Side-chain recognition between a minibinder and a CHC2 zinc finger protein

A loop phenylalanine, flanked in sequence by an aspartate, was the most distinctive residue of the site studied on the CHC2 zinc finger domain-containing protein of Eubacterium callanderi. The site also took in a helix near the N terminus and the turn that followed it.

Target sequence: MTTKEKADLIKASLTMRELLGMYGLARNSRHNRIPCPIHDGKDRNFSFTDFGFKCFVCGAEGGLVHFVELYRGLSFEAALEEINGRFRLWEDYPELESVESSRNQHKKDS

Starting minibinder, 83 residues: SGARLERLLEQAARLAKGAKAAESERLADQALDRISSPVQRRIIEARAERQIRLARRNGEGNPAAVDEFRSSMLQFLQERLDQ

The predicted pose of the binder on its target:
Amino acid sequence: MTTKEKADLIKASLTMRELLGMYGLARNSRHNRIPCPIHDGKDRNFSFTDFGFKCFVCGAEGGLVHFVELYRGLSFEAALEEINGRFRLWEDYPELESVESSRNQHKKDS
Amino acid sequence: SGARLERLLEQAARLAKGAKAAESERLADQALDRISSPVQRRIIEARAERQIRLARRNGEGNPAAVDEFRSSMLQFLQERLDQ
């Protein structure tokens, strides 16, 4: 899968609340506002929707992958892999890539 | 295979009961006939799964939320087919 395809799969698969949950953030709150984890703020100035975030204090904003880049200090590619480590979104399609050598179901045409 | 995507689309169509259910099924059938990439198929399935979760969060059987989900899903499928 390309980097773009990995990012597209993340954006299709997850919500911001689910992503924040991998870091123990935004637990069981009816509010879409929490203290900003990017600048370590004390007030609830980090706002998020299902698909993105914005902090009204430090100005950090973006989507799911960019949150991980900022929060973890990771490159774009490393952020993709960290998200997949938790959610297992793009296991190498075993039927197409990894299974052929160990199983005899391997269609020569895949 | 394509069976997983087909089940998700049928579930989405049943959630969106109403005058437009047949239209939703026709577009889903067209999408299934055109999807050739395993990666694109997985992305469409993931979006369908997420949208079903979002619709259920808004309340079981909420007609407005279900109609909105169905329309969003059909638009998403059409956009992928146009690429």
């Amino acid at each position: 899968m390309t980097t773009k395809e990995k990012a597209d799969l993340i954006k299709a698969s997850l919500t911001m609340r689910e992503l924040l949950g991998m870091y123990g953030l935004a637990r069981n709150s009816r509010h879409n506002r929490i203290p900003c984890p990017i600048h370590d703020g004390k007030d609830r100035n980090f706002s998020f929707t299902d698909f993105g975030f914005k902090c009204f204090v430090c100005g950090a904003e973006g989507g799911l992958v960019h949150f991980v880049e900022l929060y973890r200090g990771l490159s774009f590619e490393a952020a993709l892999e960290e998200i997949n480590g938790r959610f297992r979104l793009w296991e190498d399609y075993p039927e197409l890539e990894s299974v052929e050598s160990s199983r005899n179901q391997h269609k020569k045409d895949s | 295979s394509g069976a997983r995507l087909e089940r998700l689309l049928e579930q989405a169509a049943r959630l969106a009961k109403g005058a437009k259910a047949a239209e939703s099924e026709r577009l889903a059938d067209q999408a299934l006939d055109r999807i050739s990439s395993p990666v694109q198929r997985r992305i469409i399935e993931a979006r369908a799964e997420r949208q079903i979760r979002l619709a259920r969060r808004n309340g079981e059987g909420n007609p407005a939320a279900v109609d909105e989900f169905r329309s969003s899903m059909l638009q998403f499928l059409q956009e992928r087919l146009d690429q």

All structures and effects on binding described here came from computational prediction, not from experiment. The binder faced the target with its third helix, where every replacement lay unless otherwise noted. Each variant was made from, and compared with, the best design so far, called the baseline.

1. With Ala46Asp, Arg47Leu and Leu54Ala, the binder was expected to bind far less tightly. Ala46 had rested against the target's Ala12 and Ser13, while the other replaced residues had only grazed the surface. The variant could not be placed reliably. A carboxylate may have been costly in the close quarters of position 46, but that replacement was never tested alone.

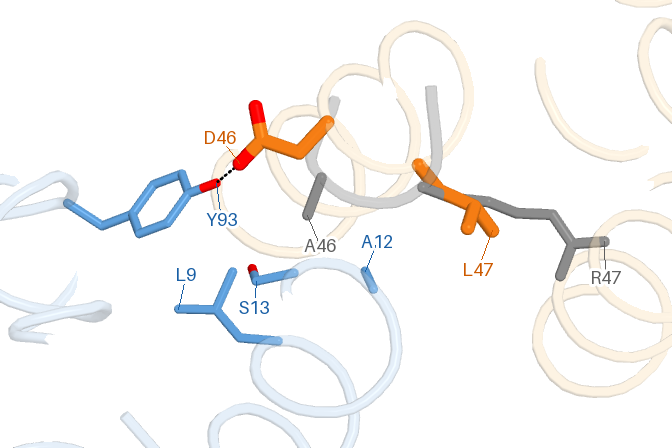
Ala46Asp and Arg47Leu near target Leu9, Ala12, Ser13 and Tyr93, with old side chains gray, new ones orange and target residues blue. In every panel, a dashed line is a polar contact in that particular model; the text follows the consensus of the predictions, so the two can differ.

2. The Arg53Leu change was predicted to hurt binding. Arg53 had formed a hydrogen bond to the backbone of target Ser13 and a salt bridge with target Glu18. A leucine side chain could supply neither, which plausibly explained why the variant's position on the target became uncertain.

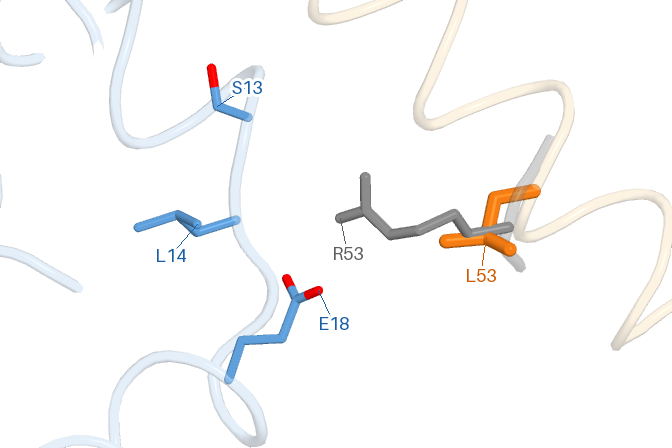
Arg53Leu with target Ser13, Leu14 and Glu18.

3. For the Pro38Met, Arg42Lys and Arg50Val variant, engagement with the target likely faded sharply. Pro38 had touched target Leu96, and Arg42 had lain against Leu9 and Tyr93. Arg50 had stretched along target residues Ala12 to Thr15 and Phe51, donating hydrogen bonds to the backbone of Lys11 and Ala12. No dependable complex emerged. Valine lacked arginine's reach and donors, although the combined change left its share unknown.

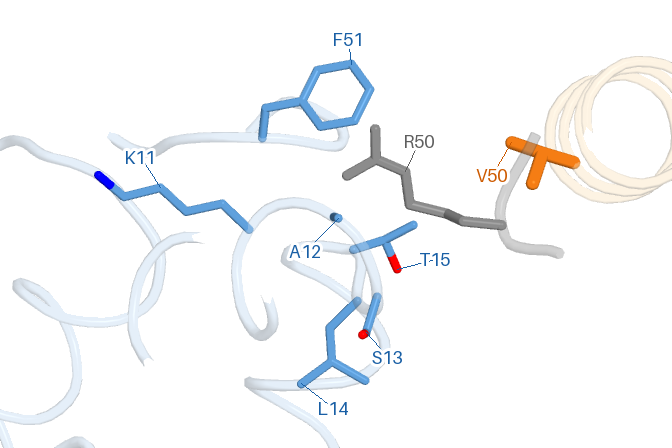
Arg50Val, laid onto the earlier design's pose, with target Lys11 to Thr15 and Phe51.

4. Pro38Phe, Arg53Lys and Arg57Phe within the binding region strongly disfavored predicted binding, and the arrangement of the partners was left in doubt. Phenylalanine added bulk where Pro38 had met target Leu96, and could not reproduce the salt bridge from Arg57 to target Asp50. Lysine kept the charge of Arg53 but not the branched guanidinium group suited to spanning target Ser13 and Glu18. These effects could not be separated.

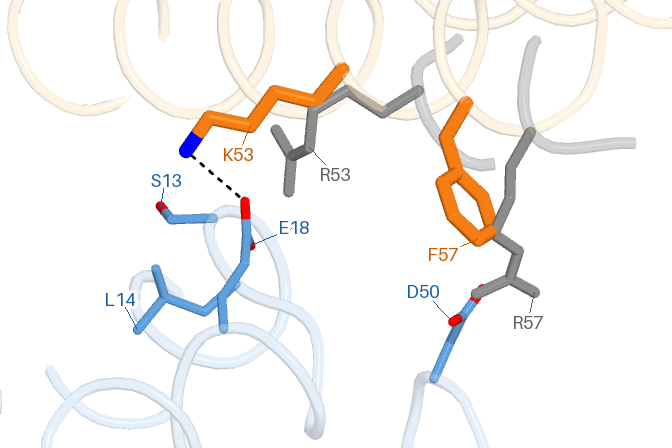
Arg53Lys and Arg57Phe with target Ser13, Leu14, Glu18 and Asp50.

5. After Arg57Leu, the modelled interaction was essentially undisturbed. The salt bridge with target Asp50 disappeared and leucine found no lasting partner, while elsewhere the binder's Arg4 gained a hydrogen bond to target Tyr93. Either the bridge contributed little, as is common for exposed ion pairs, or the new bond offset it. The starting design remained the baseline.

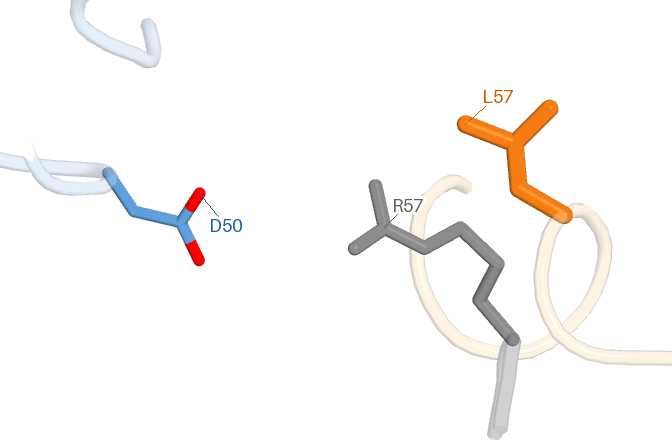
Arg57Leu with target Asp50.

6. With Arg47Phe, the predicted hold of the binder on the target tightened. Both side chains only brushed target Ala12, so the contacts did not explain the gain, though a nonpolar ring may have suited the neighboring methyl group better than a charge did. This variant became the baseline.

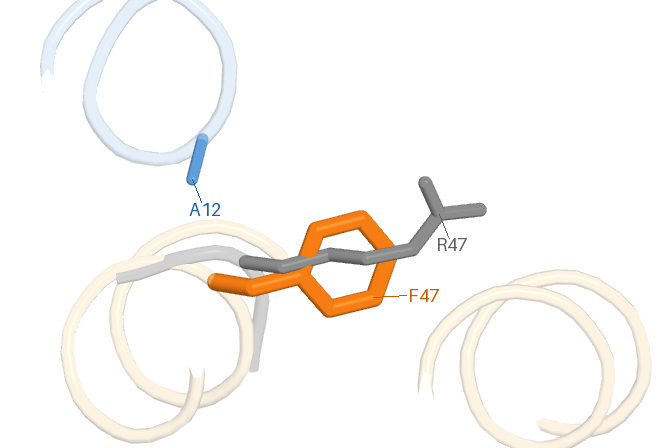
Arg47Phe with target Ala12.

7. With Val39Ile, the binder was expected to bind about as tightly as before. Isoleucine met the same target residues as valine: Met1, Glu5, Leu96 and Val99. The binder's Ile43 gained contact with target Asp8, but its Arg80 came close to the like charge of target Lys4. The extra carbon seemed to be accommodated without benefit, and it was not carried forward.

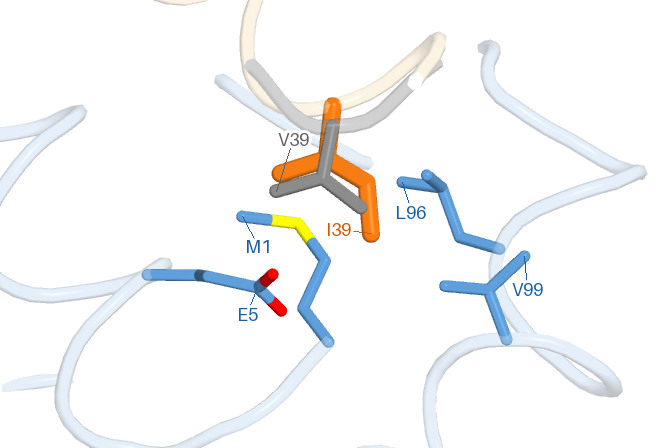
Val39Ile with target Met1, Glu5, Leu96 and Val99.

8. The Pro38Phe change, now made alone, hurt predicted binding severely. In the baseline, Pro38 had only skimmed target Glu95, Leu96 and Val99, yet the variant had no well-defined placement. Such light contacts did not account for the loss. The ring may have been too bulky, or proline may have helped to set the start of the helix.

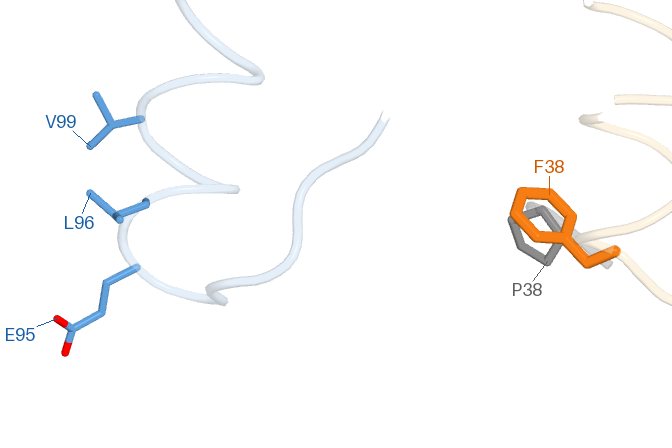
Pro38Phe with target Glu95, Leu96 and Val99.

9. For the Leu54Ile, Gln75Asp and Arg80Gln variant, engagement with the target likely intensified. Leu54 had leaned on target Thr15, and isoleucine reached Asp50 and Phe51 as well. In the binder's fourth helix, position 75 made no persistent contact before or after, and position 80 lost a faint touch on target Asp8. A better nonpolar fit at 54 was a reasonable explanation, but no variant isolated it. All three replacements entered the baseline.

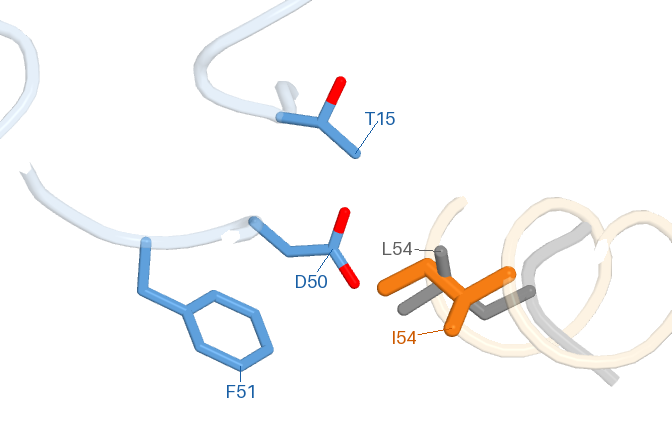
Leu54Ile, with the old binder laid onto the new pose, beside target Thr15, Asp50 and Phe51.

10. Arg50Lys within the binding region disfavored binding in the prediction. Lysine preserved the hydrogen bonds that Arg50 now made to the backbone of target Lys11 and Leu14, and still lay along Ala12 to Thr15, but it lost Phe51. Charge and hydrogen bonding were apparently not enough; the longer arginine, with its flat end, probably fitted the aromatic neighbor better.

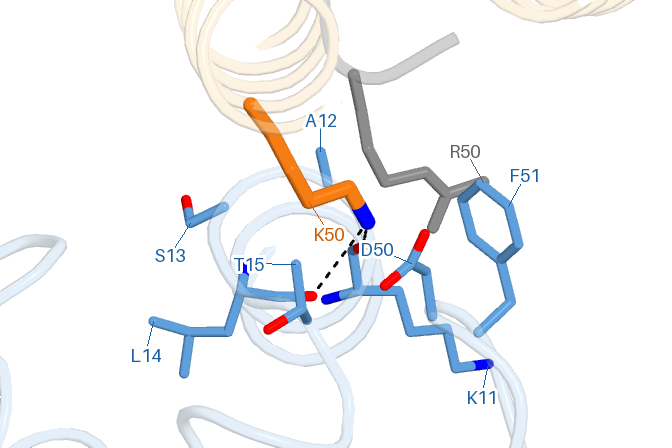
Arg50Lys with target Lys11 to Thr15, Asp50 and Phe51.

11. Due to Ala55Leu, the computed interaction was greatly reinforced. Neither alanine nor leucine kept any contact with the target, so the interface offered no direct explanation. Leucine may have improved the binder's internal packing and steadied the third helix. The variant became the baseline.

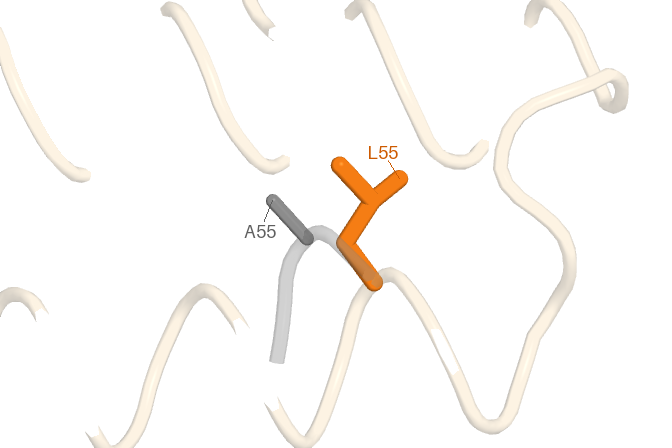
Ala55Leu, with no target residue close enough to be drawn.

12. With Arg50Val alone, the predicted hold of the binder loosened greatly. Valine touched only target Ser13, giving up the backbone hydrogen bonds and the rest of arginine's footprint. The binder shifted: its Arg53 lost the bond to Ser13 and its Ile54 left Thr15, while its Arg42 found the backbone of target Leu89. Arg50 thus appeared to hold its neighbors in register.

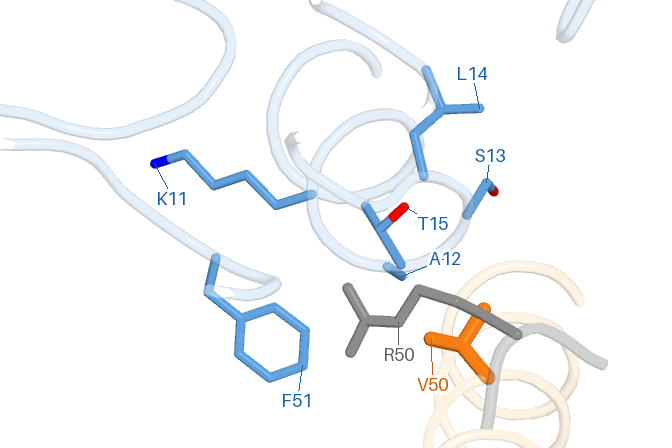
Arg50Val with target Lys11 to Thr15 and Phe51.

13. With Arg50Met, Gln51Pro and Arg53Ala, the binder was expected to bind much less tightly. Methionine and alanine could not replace the arginines' bonds to the target backbone or the bridge to Glu18. The binder's Gln51 had scarcely reached target Phe51, but proline there risked kinking the helix. Any of these could have left the complex as poorly defined as it was.

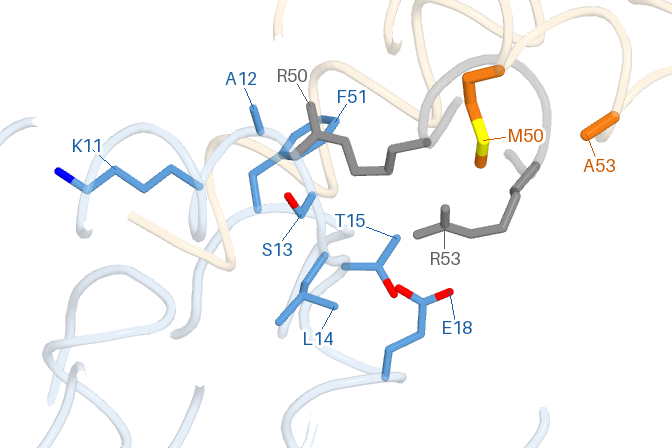
Arg50Met and Arg53Ala, laid onto the earlier design's pose, with target Lys11 to Thr15, Glu18 and Phe51.

14. The combined Arg42His, Ala46Pro and Arg57Glu change was predicted to hurt binding badly, and gave no trustworthy arrangement. Arg42 had been only lightly against target Leu9. Proline could have distorted the helix where Ala46 met target Ala12 and Ser13, and glutamate put a negative charge where Arg57 had paired with target Asp50. The individual costs remained unresolved.

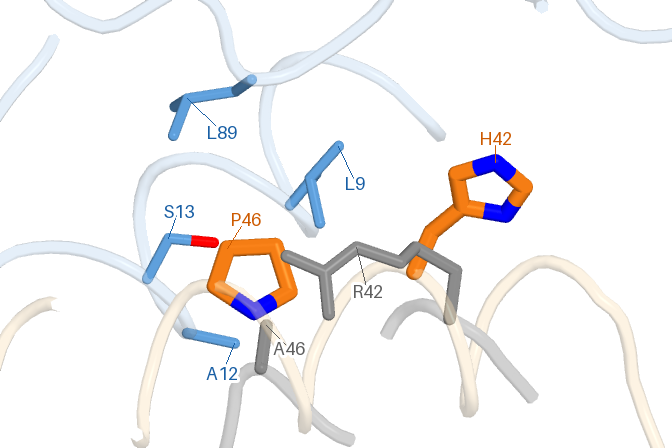
Arg42His and Ala46Pro with target Leu9, Ala12, Ser13 and Leu89.

15. The Arg53Val variant's engagement with the target likely faded steeply. Valine made no sustained contact, so the links to target Ser13 and Glu18 vanished, and the binder's Arg50 also lost touch with Ser13. Together with the leucine result, this suggested that position 53 needed a long, positively charged hydrogen-bond donor.

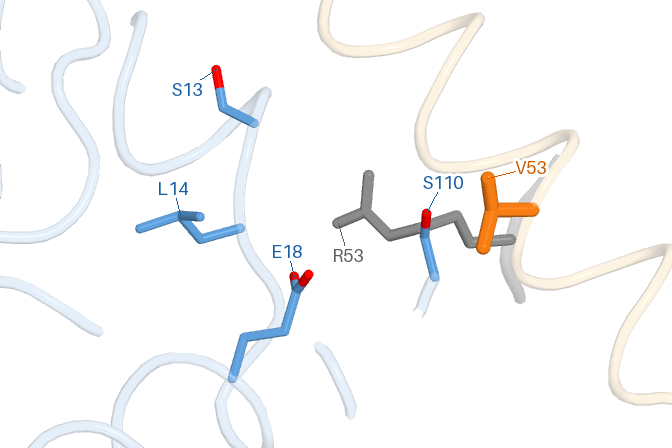
Arg53Val with target Ser13, Leu14, Glu18 and Ser110.

16. Arg42Glu within the binding region disfavored modelled binding. Glutamate actually sat more fully against target Leu9 than arginine had, but the binder's Ile43 lost contact with target Asp8. The reversed charge may have been unwelcome near a target helix carrying Glu5 and Asp8, although no direct repulsive contact appeared.

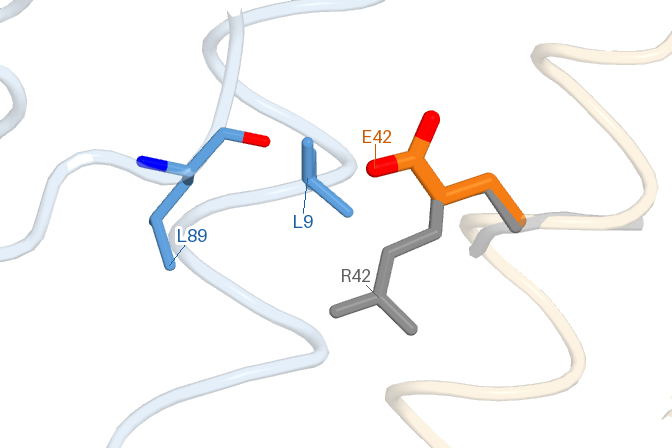
Arg42Glu with target Leu9 and Leu89.

17. Due to Arg57Pro, the predicted interaction was heavily undermined. The bridge to target Asp50 was lost and the binder moved, drawing its Ile54 off Asp50 and Phe51 and its Arg50 off Ala12. Since leucine had earlier removed the same bridge with little effect, the likelier cause was proline's disruption of the helical backbone.

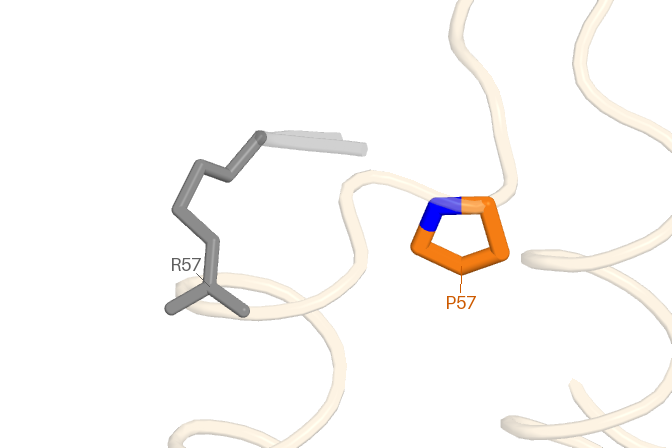
Arg57Pro, with the old binder laid onto the new pose and no target residue close enough to be drawn.

18. With Arg42Phe, Ala46Trp and Arg50Trp, the computed hold on the target loosened drastically, and the binder's location became unclear. Large rings replaced the light touch on target Leu9, the methyl group against Ala12 and Ser13, and the arginine bonded to the backbone of Lys11 and Leu14. Crowding and lost hydrogen bonds were plausible causes, but could not be told apart.

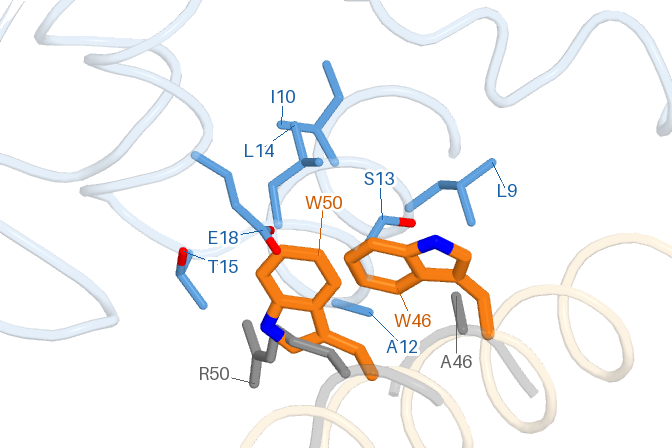
Arg50Trp and Ala46Trp, laid onto the earlier design's pose, with target Leu9, Ile10, Ala12 to Thr15 and Glu18.

19. With Ile43Gln, Ala46Val and Arg50Asn, the binder was expected to bind far more weakly, and no convincing complex resulted. Glutamine brought a polar group where Ile43 had covered target Asp8 and Leu9, and valine added branching against Ala12 and Ser13. Asparagine could donate hydrogen bonds but was probably too short to stand in for Arg50. No single replacement could be assigned the loss.

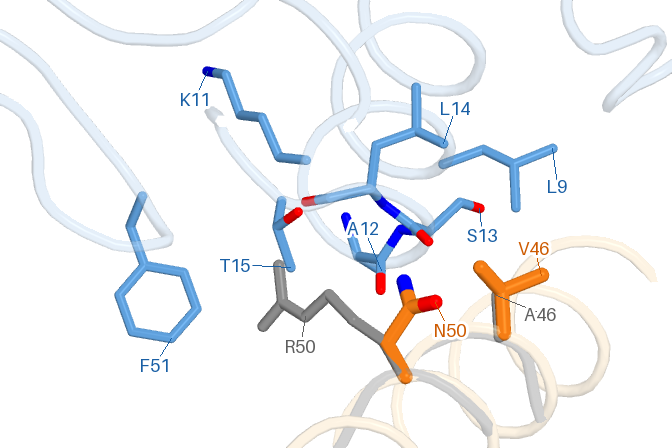
Arg50Asn and Ala46Val, laid onto the earlier design's pose, with target Leu9, Lys11 to Thr15 and Phe51.

The best design overall was variant 11, which carried Arg47Phe, Leu54Ile, Ala55Leu, Gln75Asp and Arg80Gln. Its interface was modelled with confidence, and it was predicted to bind far better than the starting design.

Final sequence: SGARLERLLEQAARLAKGAKAAESERLADQALDRISSPVQRRIIEAFAERQIRILRRNGEGNPAAVDEFRSSMLDFLQEQLDQ

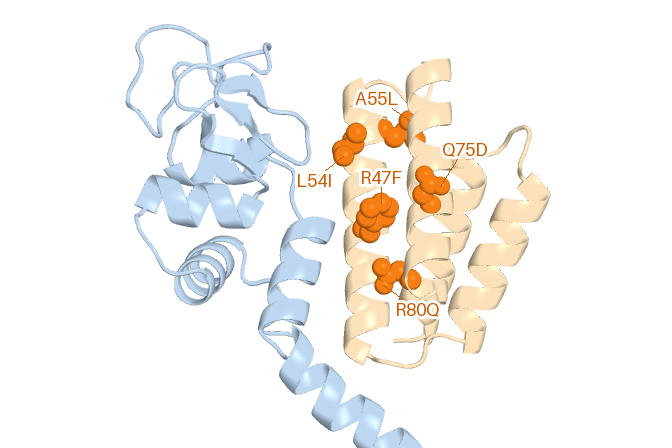
The whole final complex, with the target pale blue, the binder pale orange and side chains that differ from the start shown as orange spheres.

The predictions favored an unbroken helix presenting arginine at binder positions 50 and 53. Arg50 bonded to the backbone of target Lys11 and Leu14 and extended to Phe51, a role that even lysine filled incompletely. Arg53 linked the Ser13 backbone to Glu18. Nonpolar side chains lined the rest of the interface: valine or isoleucine at 39 against target Met1 and Glu5, Ile43 against Asp8 and Leu9, Ala46 against Ala12 and Ser13, Phe47 against Ala12, and Ile54 against Thr15, Asp50 and Phe51. Support for isoleucine at 43 and 54, and for a small residue at 46, came only from combined changes. Leucine was strongly favored at 55 despite lying away from the target, while the Arg57 salt bridge appeared dispensable.

The predictions disfavored shorter or nonpolar substitutes for Arg50 and Arg53, glutamate at 42, phenylalanine at 38 and proline at 57. Every variant that put proline into the binding helix fared much worse.